Designing an antibody Fv against translation initiation factor IF-1

This site on bacterial translation initiation factor IF-1 poses a problem of mixed chemistry. Its strands and loops place leucine, isoleucine and methionine beside acidic and basic side chains, so a binder has to cover oily surface without stranding charges away from water. All structures and binding effects here are computed rather than measured, and they may be mistaken.

Target sequence: MARSSTPRRGPRRSSRTRTRNTDGEVQKEEAVVLDAVVTQALPNAMFEVQLENEHKLIAYAAGRMRRYFIRITPGDRIRVELSPYDLTRGRIVYRYRD

Starting design: VH: QVQLQESGPGLVKPSETLSLTCTVSGFSPKYSSIHWVRQAPGKGLEWLGVIFYLGNAKYNTPFTSRLTISVDTSKNQFSLKLSSVTAADTAVYYCARLDVGALDHWGQGTLVTVSS VL: EIVLTQSPDFQSVTPKEKVTITCRASQSVDPFLHWYQQKPDQSPKLLIKHASQLESGIPSRFSGSGSGTDFTLTINSLEAEDAATYYCQQSDNYPFTFGQGTKLEIK

Backbone model:
Amino acid sequence: MARSSTPRRGPRRSSRTRTRNTDGEVQKEEAVVLDAVVTQALPNAMFEVQLENEHKLIAYAAGRMRRYFIRITPGDRIRVELSPYDLTRGRIVYRYRD
Amino acid sequence: QVQLQESGPGLVKPSETLSLTCTVSGFSPKYSSIHWVRQAPGKGLEWLGVIFYLGNAKYNTPFTSRLTISVDTSKNQFSLKLSSVTAADTAVYYCARLDVGALDHWGQGTLVTVSS
Amino acid sequence: EIVLTQSPDFQSVTPKEKVTITCRASQSVDPFLHWYQQKPDQSPKLLIKHASQLESGIPSRFSGSGSGTDFTLTINSLEAEDAATYYCQQSDNYPFTFGQGTKLEIK
Repeated sequence: MARSSTPRRGPRRSSRTRTRNTDGEVQKEEAVVLDAVVTQALPNAMFEVQLENEHKLIAYAAGRMRRYFIRITPGDRIRVELSPYDLTRGRIVYRYRD
Repeated sequence: QVQLQESGPGLVKPSETLSLTCTVSGFSPKYSSIHWVRQAPGKGLEWLGVIFYLGNAKYNTPFTSRLTISVDTSKNQFSLKLSSVTAADTAVYYCARLDVGALDHWGQGTLVTVSS
Repeated sequence: EIVLTQSPDFQSVTPKEKVTITCRASQSVDPFLHWYQQKPDQSPKLLIKHASQLESGIPSRFSGSGSGTDFTLTINSLEAEDAATYYCQQSDNYPFTFGQGTKLEIK
């Protein structure tokens, strides 16, 4: 009896994070995950990206993108992960294929 | 049409609290941060701190014990409070928007004089 | 804290000449080095972001260059309205810091 070993899609780059407050109550800390288009490459693996609502922000390549040397160029559609505590910088976690 | 406007008392007595408001319009502040910068007369620019839309703030080291920066998202208003002021706190106070890593829009500034 | 040191502190310049202002950072700030112009009794105005990117509406006689720790603002063919104080600023790491300023006057 053989089962398929087809690889699953790559791991999700963001999901909810949790923190506890001092009275034992668990507070959820959620990453905001948004699609964007790269508008400009900057030094040190930094990029200017534009969200669907036309907002621009600075994003950086991290995790799998950096580990596998995934090339990111202007015009690429990408997925960014934002901290709920700093929505002005994002982490690029995925590049969509054309 | 991006606008930032500082407001607050122009005169504050020593040892009291300086309190300012920055009101913004013409953009959604949700993905922006608002920075406070001051300039003493005849001097350079001094970064005071930043507030993110969800309420997290960071302060320049000399001000960590005296400075509070906050946001009221229902009014698009960002507040600065600096306690225990002295004459050294006399300055023009600016709020500015961070956009794509740079402070691209500034309020007109408001002069606050600390004098007895 | 990242210290930015500008040079010169003051410069008096003839119109139409080339002006160069330098900014040296105590550590690399790439790409987050920006230049501002401030005229008397006015708010600072962004000229150049990310070392070399001219902000929309800024005359092309302004340019920026440099990387790492050494950055330059150039005004090619100075105009009378360019008399102002110029600041570099880094947004690479908190706290954000400004250079001490360069006051530019027209002869």

Binder residues are marked heavy or light, and numbering is sequential along each chain. Each mutant is made from, and compared with, the best design so far.

1. If the binder carried light P31->F, would its binding get stronger? Prediction: No, it would weaken greatly. The CDR-L1 proline rests against target L42 and P43, whereas the phenylalanine mutant cannot be placed reliably. An aromatic ring is chemically reasonable beside these nonpolar residues, so the contacts do not explain the loss.

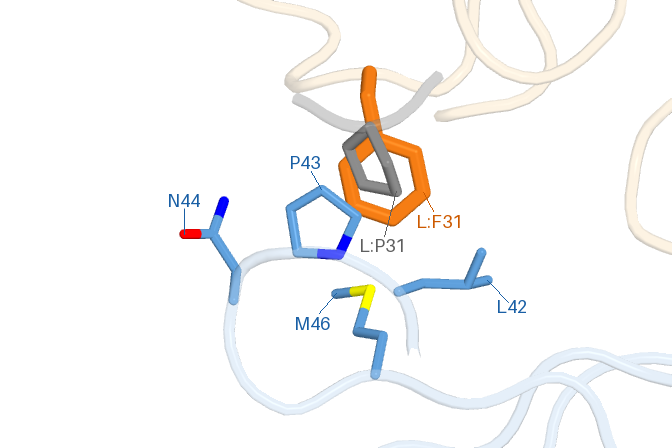
Light P31->F near target L42, P43, N44 and M46, with the old side chain gray, the new one orange and target residues blue. The close-ups each come from a single predicted structure, whose polar contacts are dashed; the description keeps to bonds found in a majority of the models.

2. Is heavy V100->M with light F32->Q something I'd regret ordering? Prediction: Probably; binding gets far worse. The valine touches target E48, K56 and I58, and the phenylalanine covers target M46 and I58. No dependable pose remains. The longer methionine may crowd its neighbours, or the polar glutamine may suit the oily patch poorly, but the two effects cannot be separated.

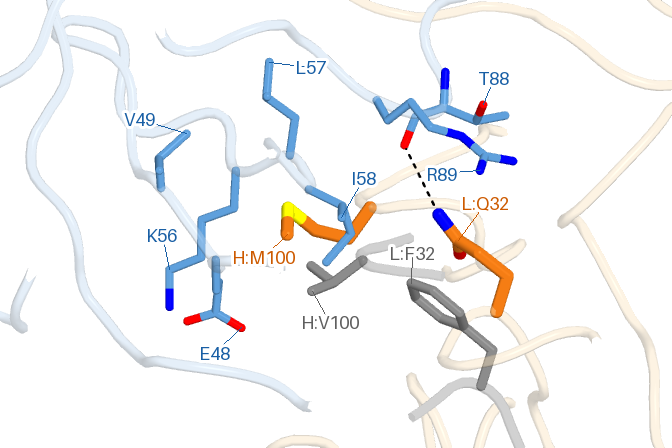
Heavy V100->M and light F32->Q near target E48, K56, I58 and R89.

3. Could you check whether heavy Y31->I gives the target a stronger partner? Prediction: No, a much weaker one. This CDR-H1 tyrosine spreads across target L34, L51, H55, L82 and L87. With isoleucine the binding mode is uncertain, suggesting that this leucine-rich surface needs the ring's reach as well as its hydrophobicity.

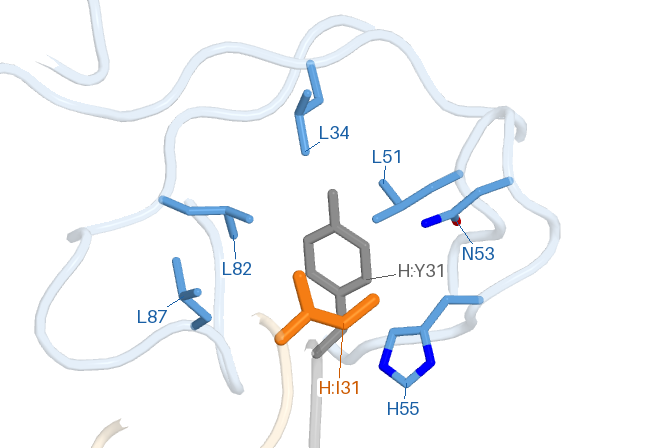
Heavy Y31->I among target L34, L51, H55, L82 and L87.

4. Does light P31->I improve recognition of the target? Prediction: No, recognition worsens sharply. Proline's fit against target L42 and P43 gives way to an unsettled complex. Isoleucine is also nonpolar, so greasiness alone seems insufficient here in the starting design.

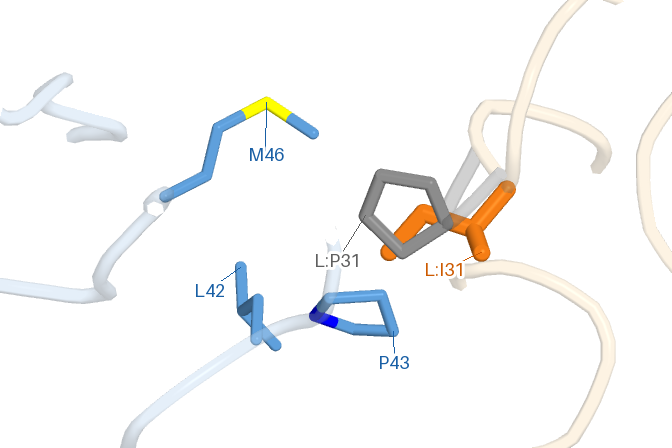
Light P31->I beside target L42, P43 and M46.

5. Is light D30->H affinity-enhancing, affinity-reducing or neutral? Prediction: Affinity-reducing. The aspartate hydrogen-bonds to target N44 through its backbone, and the histidine mutant has no trustworthy placement. Histidine offers the same backbone atoms, so that contact leaves the decline unexplained.

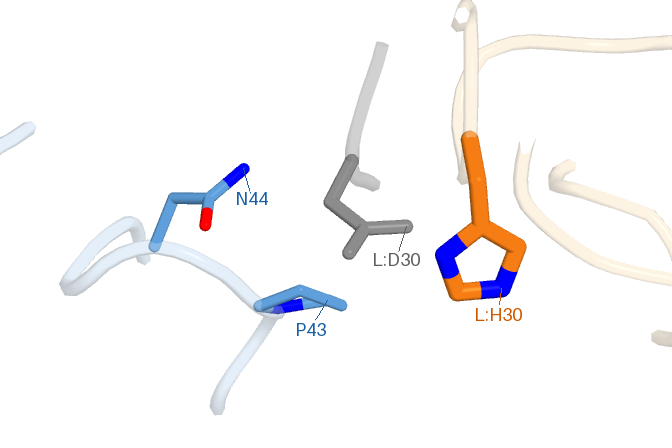
Light D30->H beside target P43 and N44.

6. Plainly, does heavy Y31->G help or harm binding? Prediction: It harms it badly. Glycine removes the whole side chain lying against target H55 and the surrounding leucines, and no clear pose emerges. Lost nonpolar contact is the likely cause, perhaps compounded by a floppier loop.

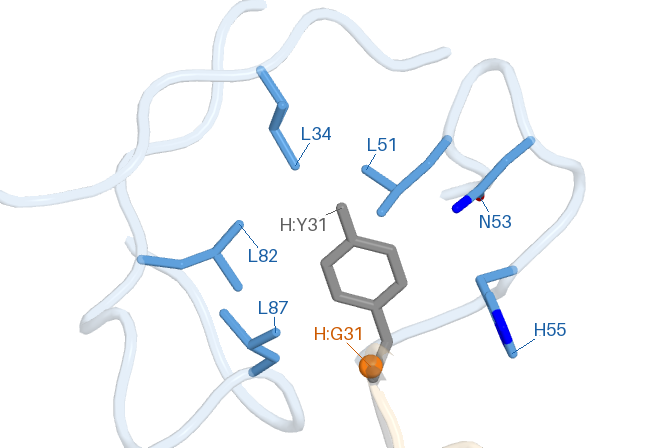
Heavy Y31->G among target L34, L51, H55, L82 and L87.

7. If the binder carried light H50->E, would it hold the target more tightly? Prediction: No, far more loosely. The CDR-L2 histidine leans on target L42, while the mutant's position is in doubt. A carboxylate is costly to strip of water and probably makes a poor neighbour for leucine.

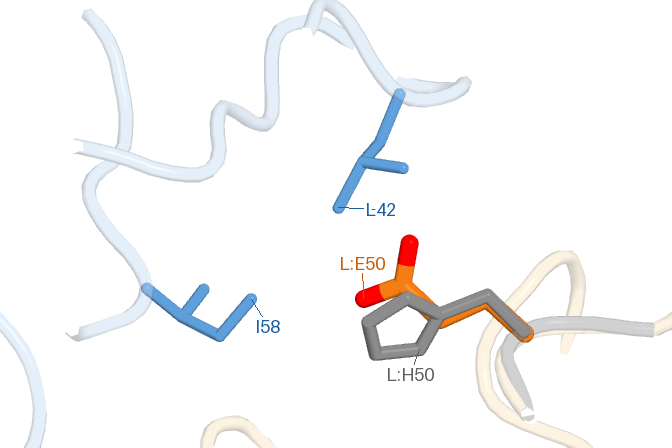
Light H50->E, laid onto the earlier design's pose, near target L42 and I58.

8. Would I regret ordering heavy F52->Y? Prediction: Probably; binding gets much worse. The CDR-H2 phenylalanine lies against target D86, and the tyrosine mutant finds no convincing fit. Only a hydroxyl is added, which suggests that the ring tip lacks either room or a hydrogen-bond partner.

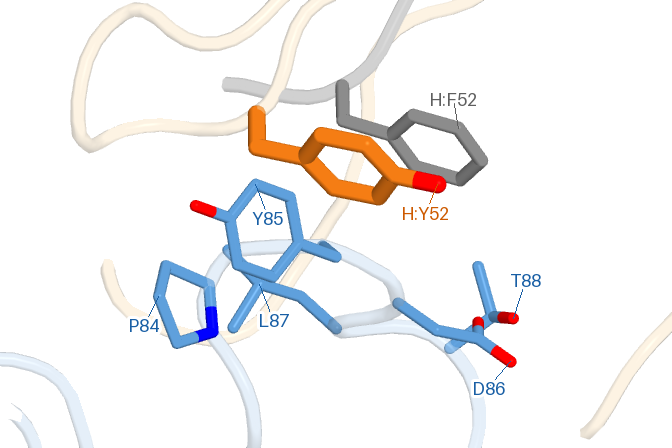
Heavy F52->Y beside target residues P84 through T88.

9. Could you check whether heavy G101->F makes a stronger partner? Prediction: No, an equivalent one. The CDR-H3 glycine only grazes target I58. Phenylalanine reaches target I58 and R89, the pose shifts, and heavy V100 gains contact with target L57. The cost of rearranging may offset the added contact, and the substitution is not kept.

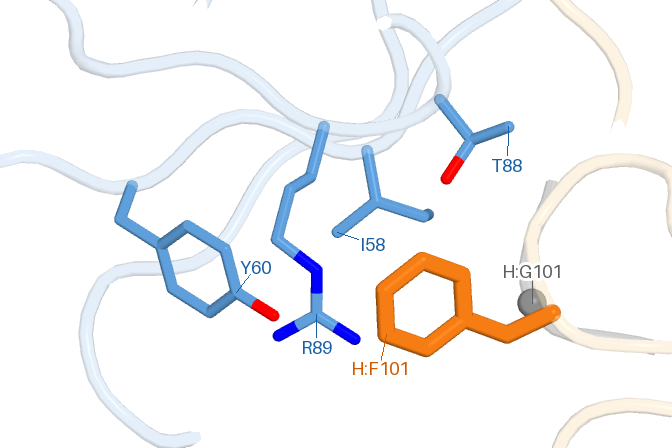
Heavy G101->F near target I58, Y60, T88 and R89.

10. Do light D30->L and light S91->F together improve recognition? Prediction: No; recognition is essentially unaffected. Their backbone hydrogen bonds, to target N44 and R89 respectively, persist, while leucine adds contact with target P43 and phenylalanine with target T88. Light Y94 gains hydrogen bonds to target D86 and T88, and heavy F52 replaces heavy Y31 against target L87. The added contacts bring no net benefit, and neither substitution is kept.

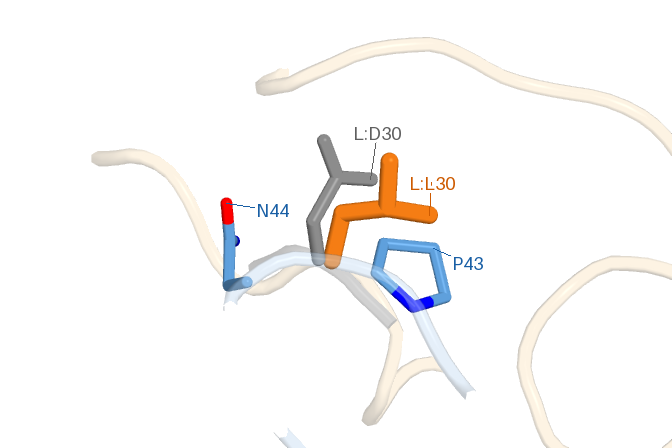
Light D30->L beside target P43 and N44.

11. How would you classify light Q53->E for affinity? Prediction: Neutral. Glutamate preserves glutamine's hydrogen bond to target Q40 but brings a negative charge close to target E48. The retained bond may explain the tolerance, with the charge offering no advantage. Glutamine stays.

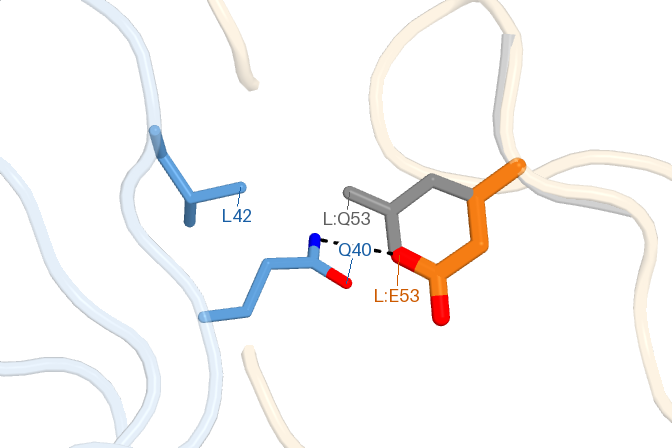
Light Q53->E near target Q40 and L42.

12. Does heavy F52->N help or harm binding? Prediction: It harms it. A small polar amide replaces the ring against target D86, and the complex becomes poorly defined. Taken with the tyrosine mutant, this points to a preference for a broad side chain without a polar tip.

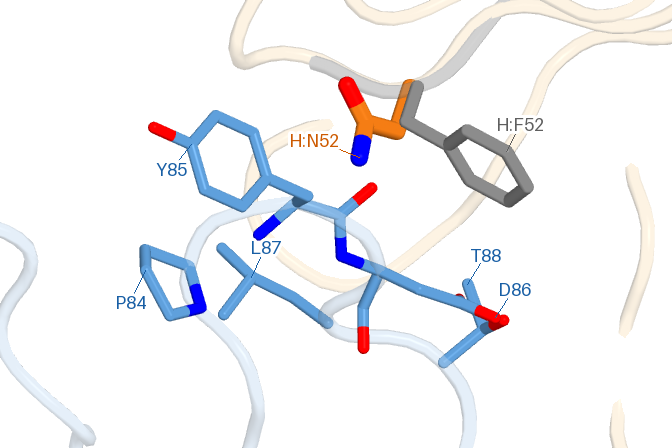
Heavy F52->N, laid onto the earlier design's pose, beside target P84 through T88.

13. If the binder carried light D30->P, would binding strengthen? Prediction: No, it would stay about the same. The backbone hydrogen bond to target N44 survives, presumably through the carbonyl, since proline has no amide hydrogen. The charge seems dispensable, although histidine shows that not every replacement is tolerated. Aspartate stays.

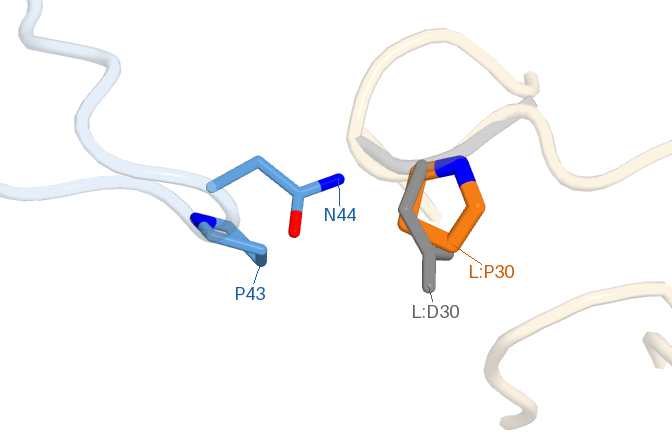
Light D30->P beside target P43 and N44.

14. Is heavy S33->L an order I'd regret? Prediction: Probably; binding falls steeply. The serine just brushes target T88, and with leucine the binder has no well-supported position. Light contact need not mean spare room, and the larger side chain may crowd the target or the binder's own loops.

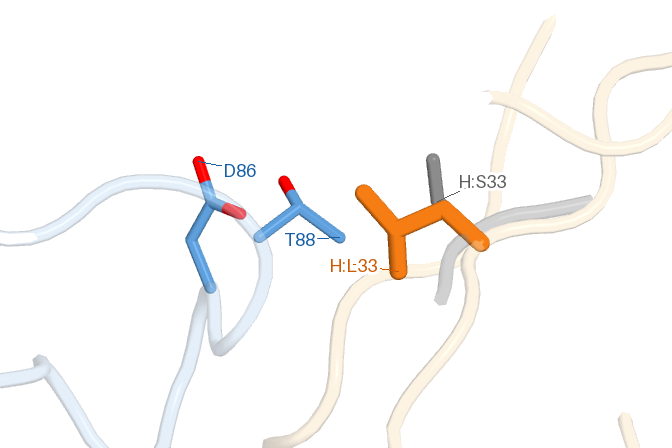
Heavy S33->L, laid onto the earlier design's pose, near target D86 and T88.

15. Could you check whether heavy S28->I with heavy Y31->V gives a stronger partner? Prediction: No, a far weaker one. The serine has no lasting target contact, the tyrosine covers the leucine-rich patch, and the mutant's contacts cannot be assigned. Losing the ring is the likelier cause, given the isoleucine and glycine mutants at heavy 31, but this pair does not isolate it.

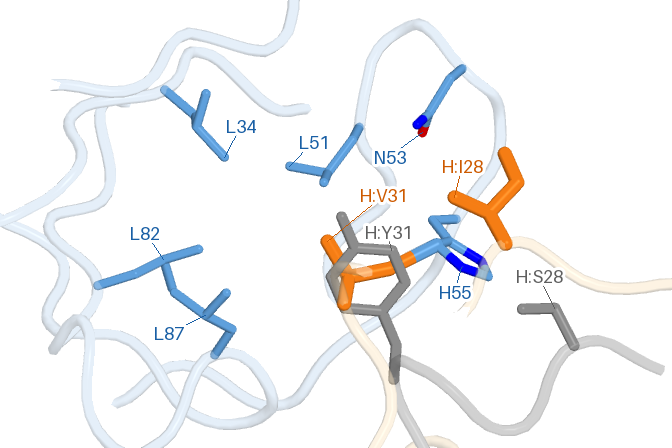
Heavy Y31->V and heavy S28->I with target L34, L51, N53 and H55.

16. Does heavy L54->T confer improved recognition? Prediction: Yes, recognition improves. The CDR-H2 leucine touches target P84 and L87. Threonine keeps both contacts and adds a hydrogen bond to the backbone of target P84, as does heavy N56 in the shifted pose. A small hydroxyl-bearing side chain probably suits this loop because it can satisfy a carbonyl that leucine can only cover. This mutant becomes the best design so far.

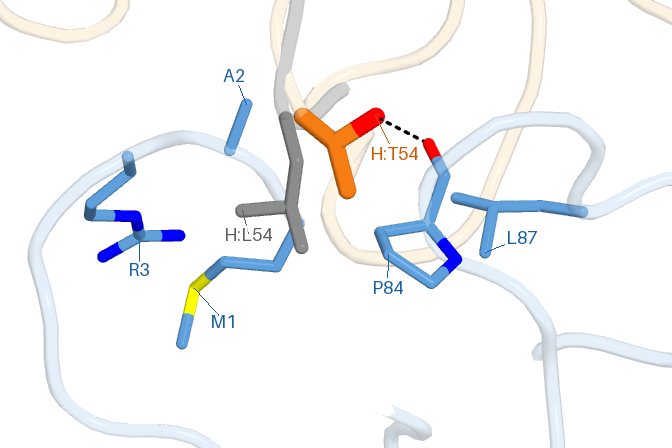
Heavy L54->T, with the old binder laid onto the new pose, near target R3, P84 and L87.

17. Is heavy P29->I with light P31->F affinity-enhancing, affinity-reducing or neutral? Prediction: Strongly affinity-enhancing. Light P31 at this stage touches only target P43, whereas phenylalanine spans the nonpolar target residues L42, P43 and M46. Heavy 29 makes no consistent target contact before or after, though replacing proline may let CDR-H1 settle differently. As the pose moves, heavy Y53 takes over from heavy T54 against target L87, heavy K58 forms a salt bridge with target D86, and light D30 gains a hydrogen bond to target N44. Light P31->F alone fares very poorly in mutant 1, so its effect appears to depend on heavy I29, heavy T54 or both. Neither new substitution can take sole credit, and both are carried forward.

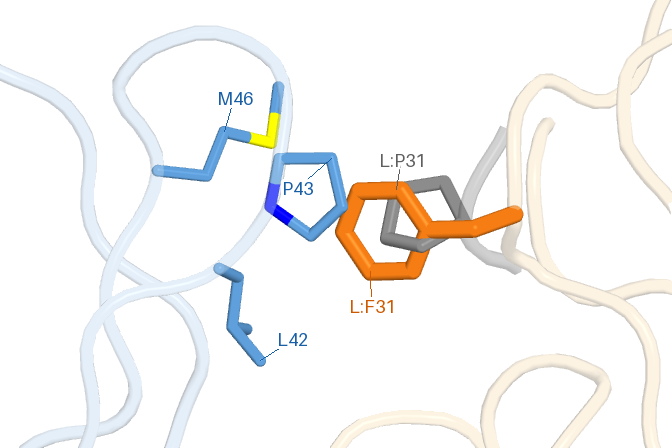
Light P31->F beside target L42, P43 and M46.

18. Put plainly, does heavy V100->S help or harm binding? Prediction: It helps. The CDR-H3 valine sits against target E48, K56, L57 and I58. Serine stays against target E48, hydrogen-bonds to it, and makes a backbone-to-backbone bond with target K56. Neighbouring heavy D99 now touches target K56 and hydrogen-bonds to its backbone and to target H55, while heavy Y31 loses its packing against that histidine. The smaller, polar residue probably lets the loop pair more closely with the target strand. The substitution is kept.

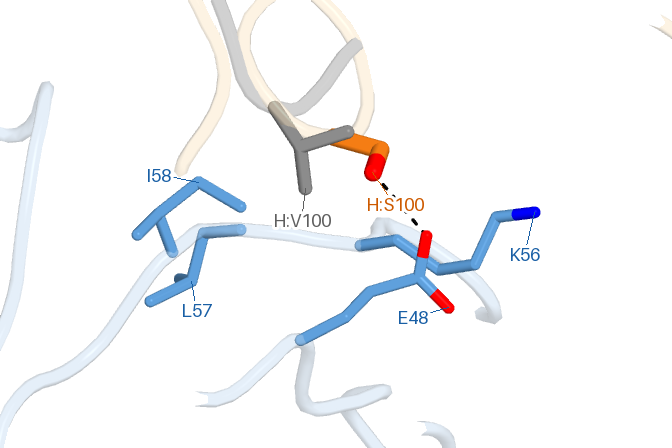
Heavy V100->S, with the old binder laid onto the new pose, near target E48, K56, L57 and I58.

The best design overall is mutant 18, which carries heavy P29->I, heavy L54->T, heavy V100->S and light P31->F. It is predicted to bind far better than the start, with a confidently modelled interface.

Final design: VH: QVQLQESGPGLVKPSETLSLTCTVSGFSIKYSSIHWVRQAPGKGLEWLGVIFYTGNAKYNTPFTSRLTISVDTSKNQFSLKLSSVTAADTAVYYCARLDSGALDHWGQGTLVTVSS VL: EIVLTQSPDFQSVTPKEKVTITCRASQSVDFFLHWYQQKPDQSPKLLIKHASQLESGIPSRFSGSGSGTDFTLTINSLEAEDAATYYCQQSDNYPFTFGQGTKLEIK

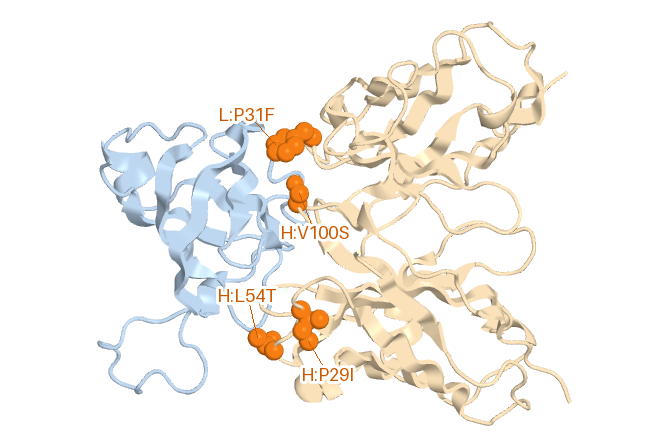
The whole final complex, with the target pale blue, the binder pale orange and the side chains that differ from the start as orange spheres.

What does this target want from a binder? The predictions favor rings over its nonpolar patches: heavy Y31 on target V32, L34 and L51, heavy F52 along target Y85 to L87, and light F32 and H50 around target I58. Light F31 suits target L42, P43 and M46, but is favored only in designs that also carry heavy I29 and T54.

Where the target presents backbone or a carboxylate, the predictions favor small hydrogen-bonding side chains, with heavy T54 at target P84 and heavy S100 at target E48. Opposite charges complete the modelled interface, pairing heavy K58 with target D86, light K49 with target E48, and light D92 with target R3 and R89, though no mutant tests these pairs directly.

The predictions argue against shrinking heavy Y31, putting polar groups on heavy 52, placing a bulky leucine at heavy 33, or using glutamate at light 50 or histidine at light 30. Extra bulk at heavy 101, or at light 30 and 91 together, adds contact without a predicted gain. The favored binder keeps its rings on the oily patches and offers small polar side chains to the hydrogen-bonding groups beside them.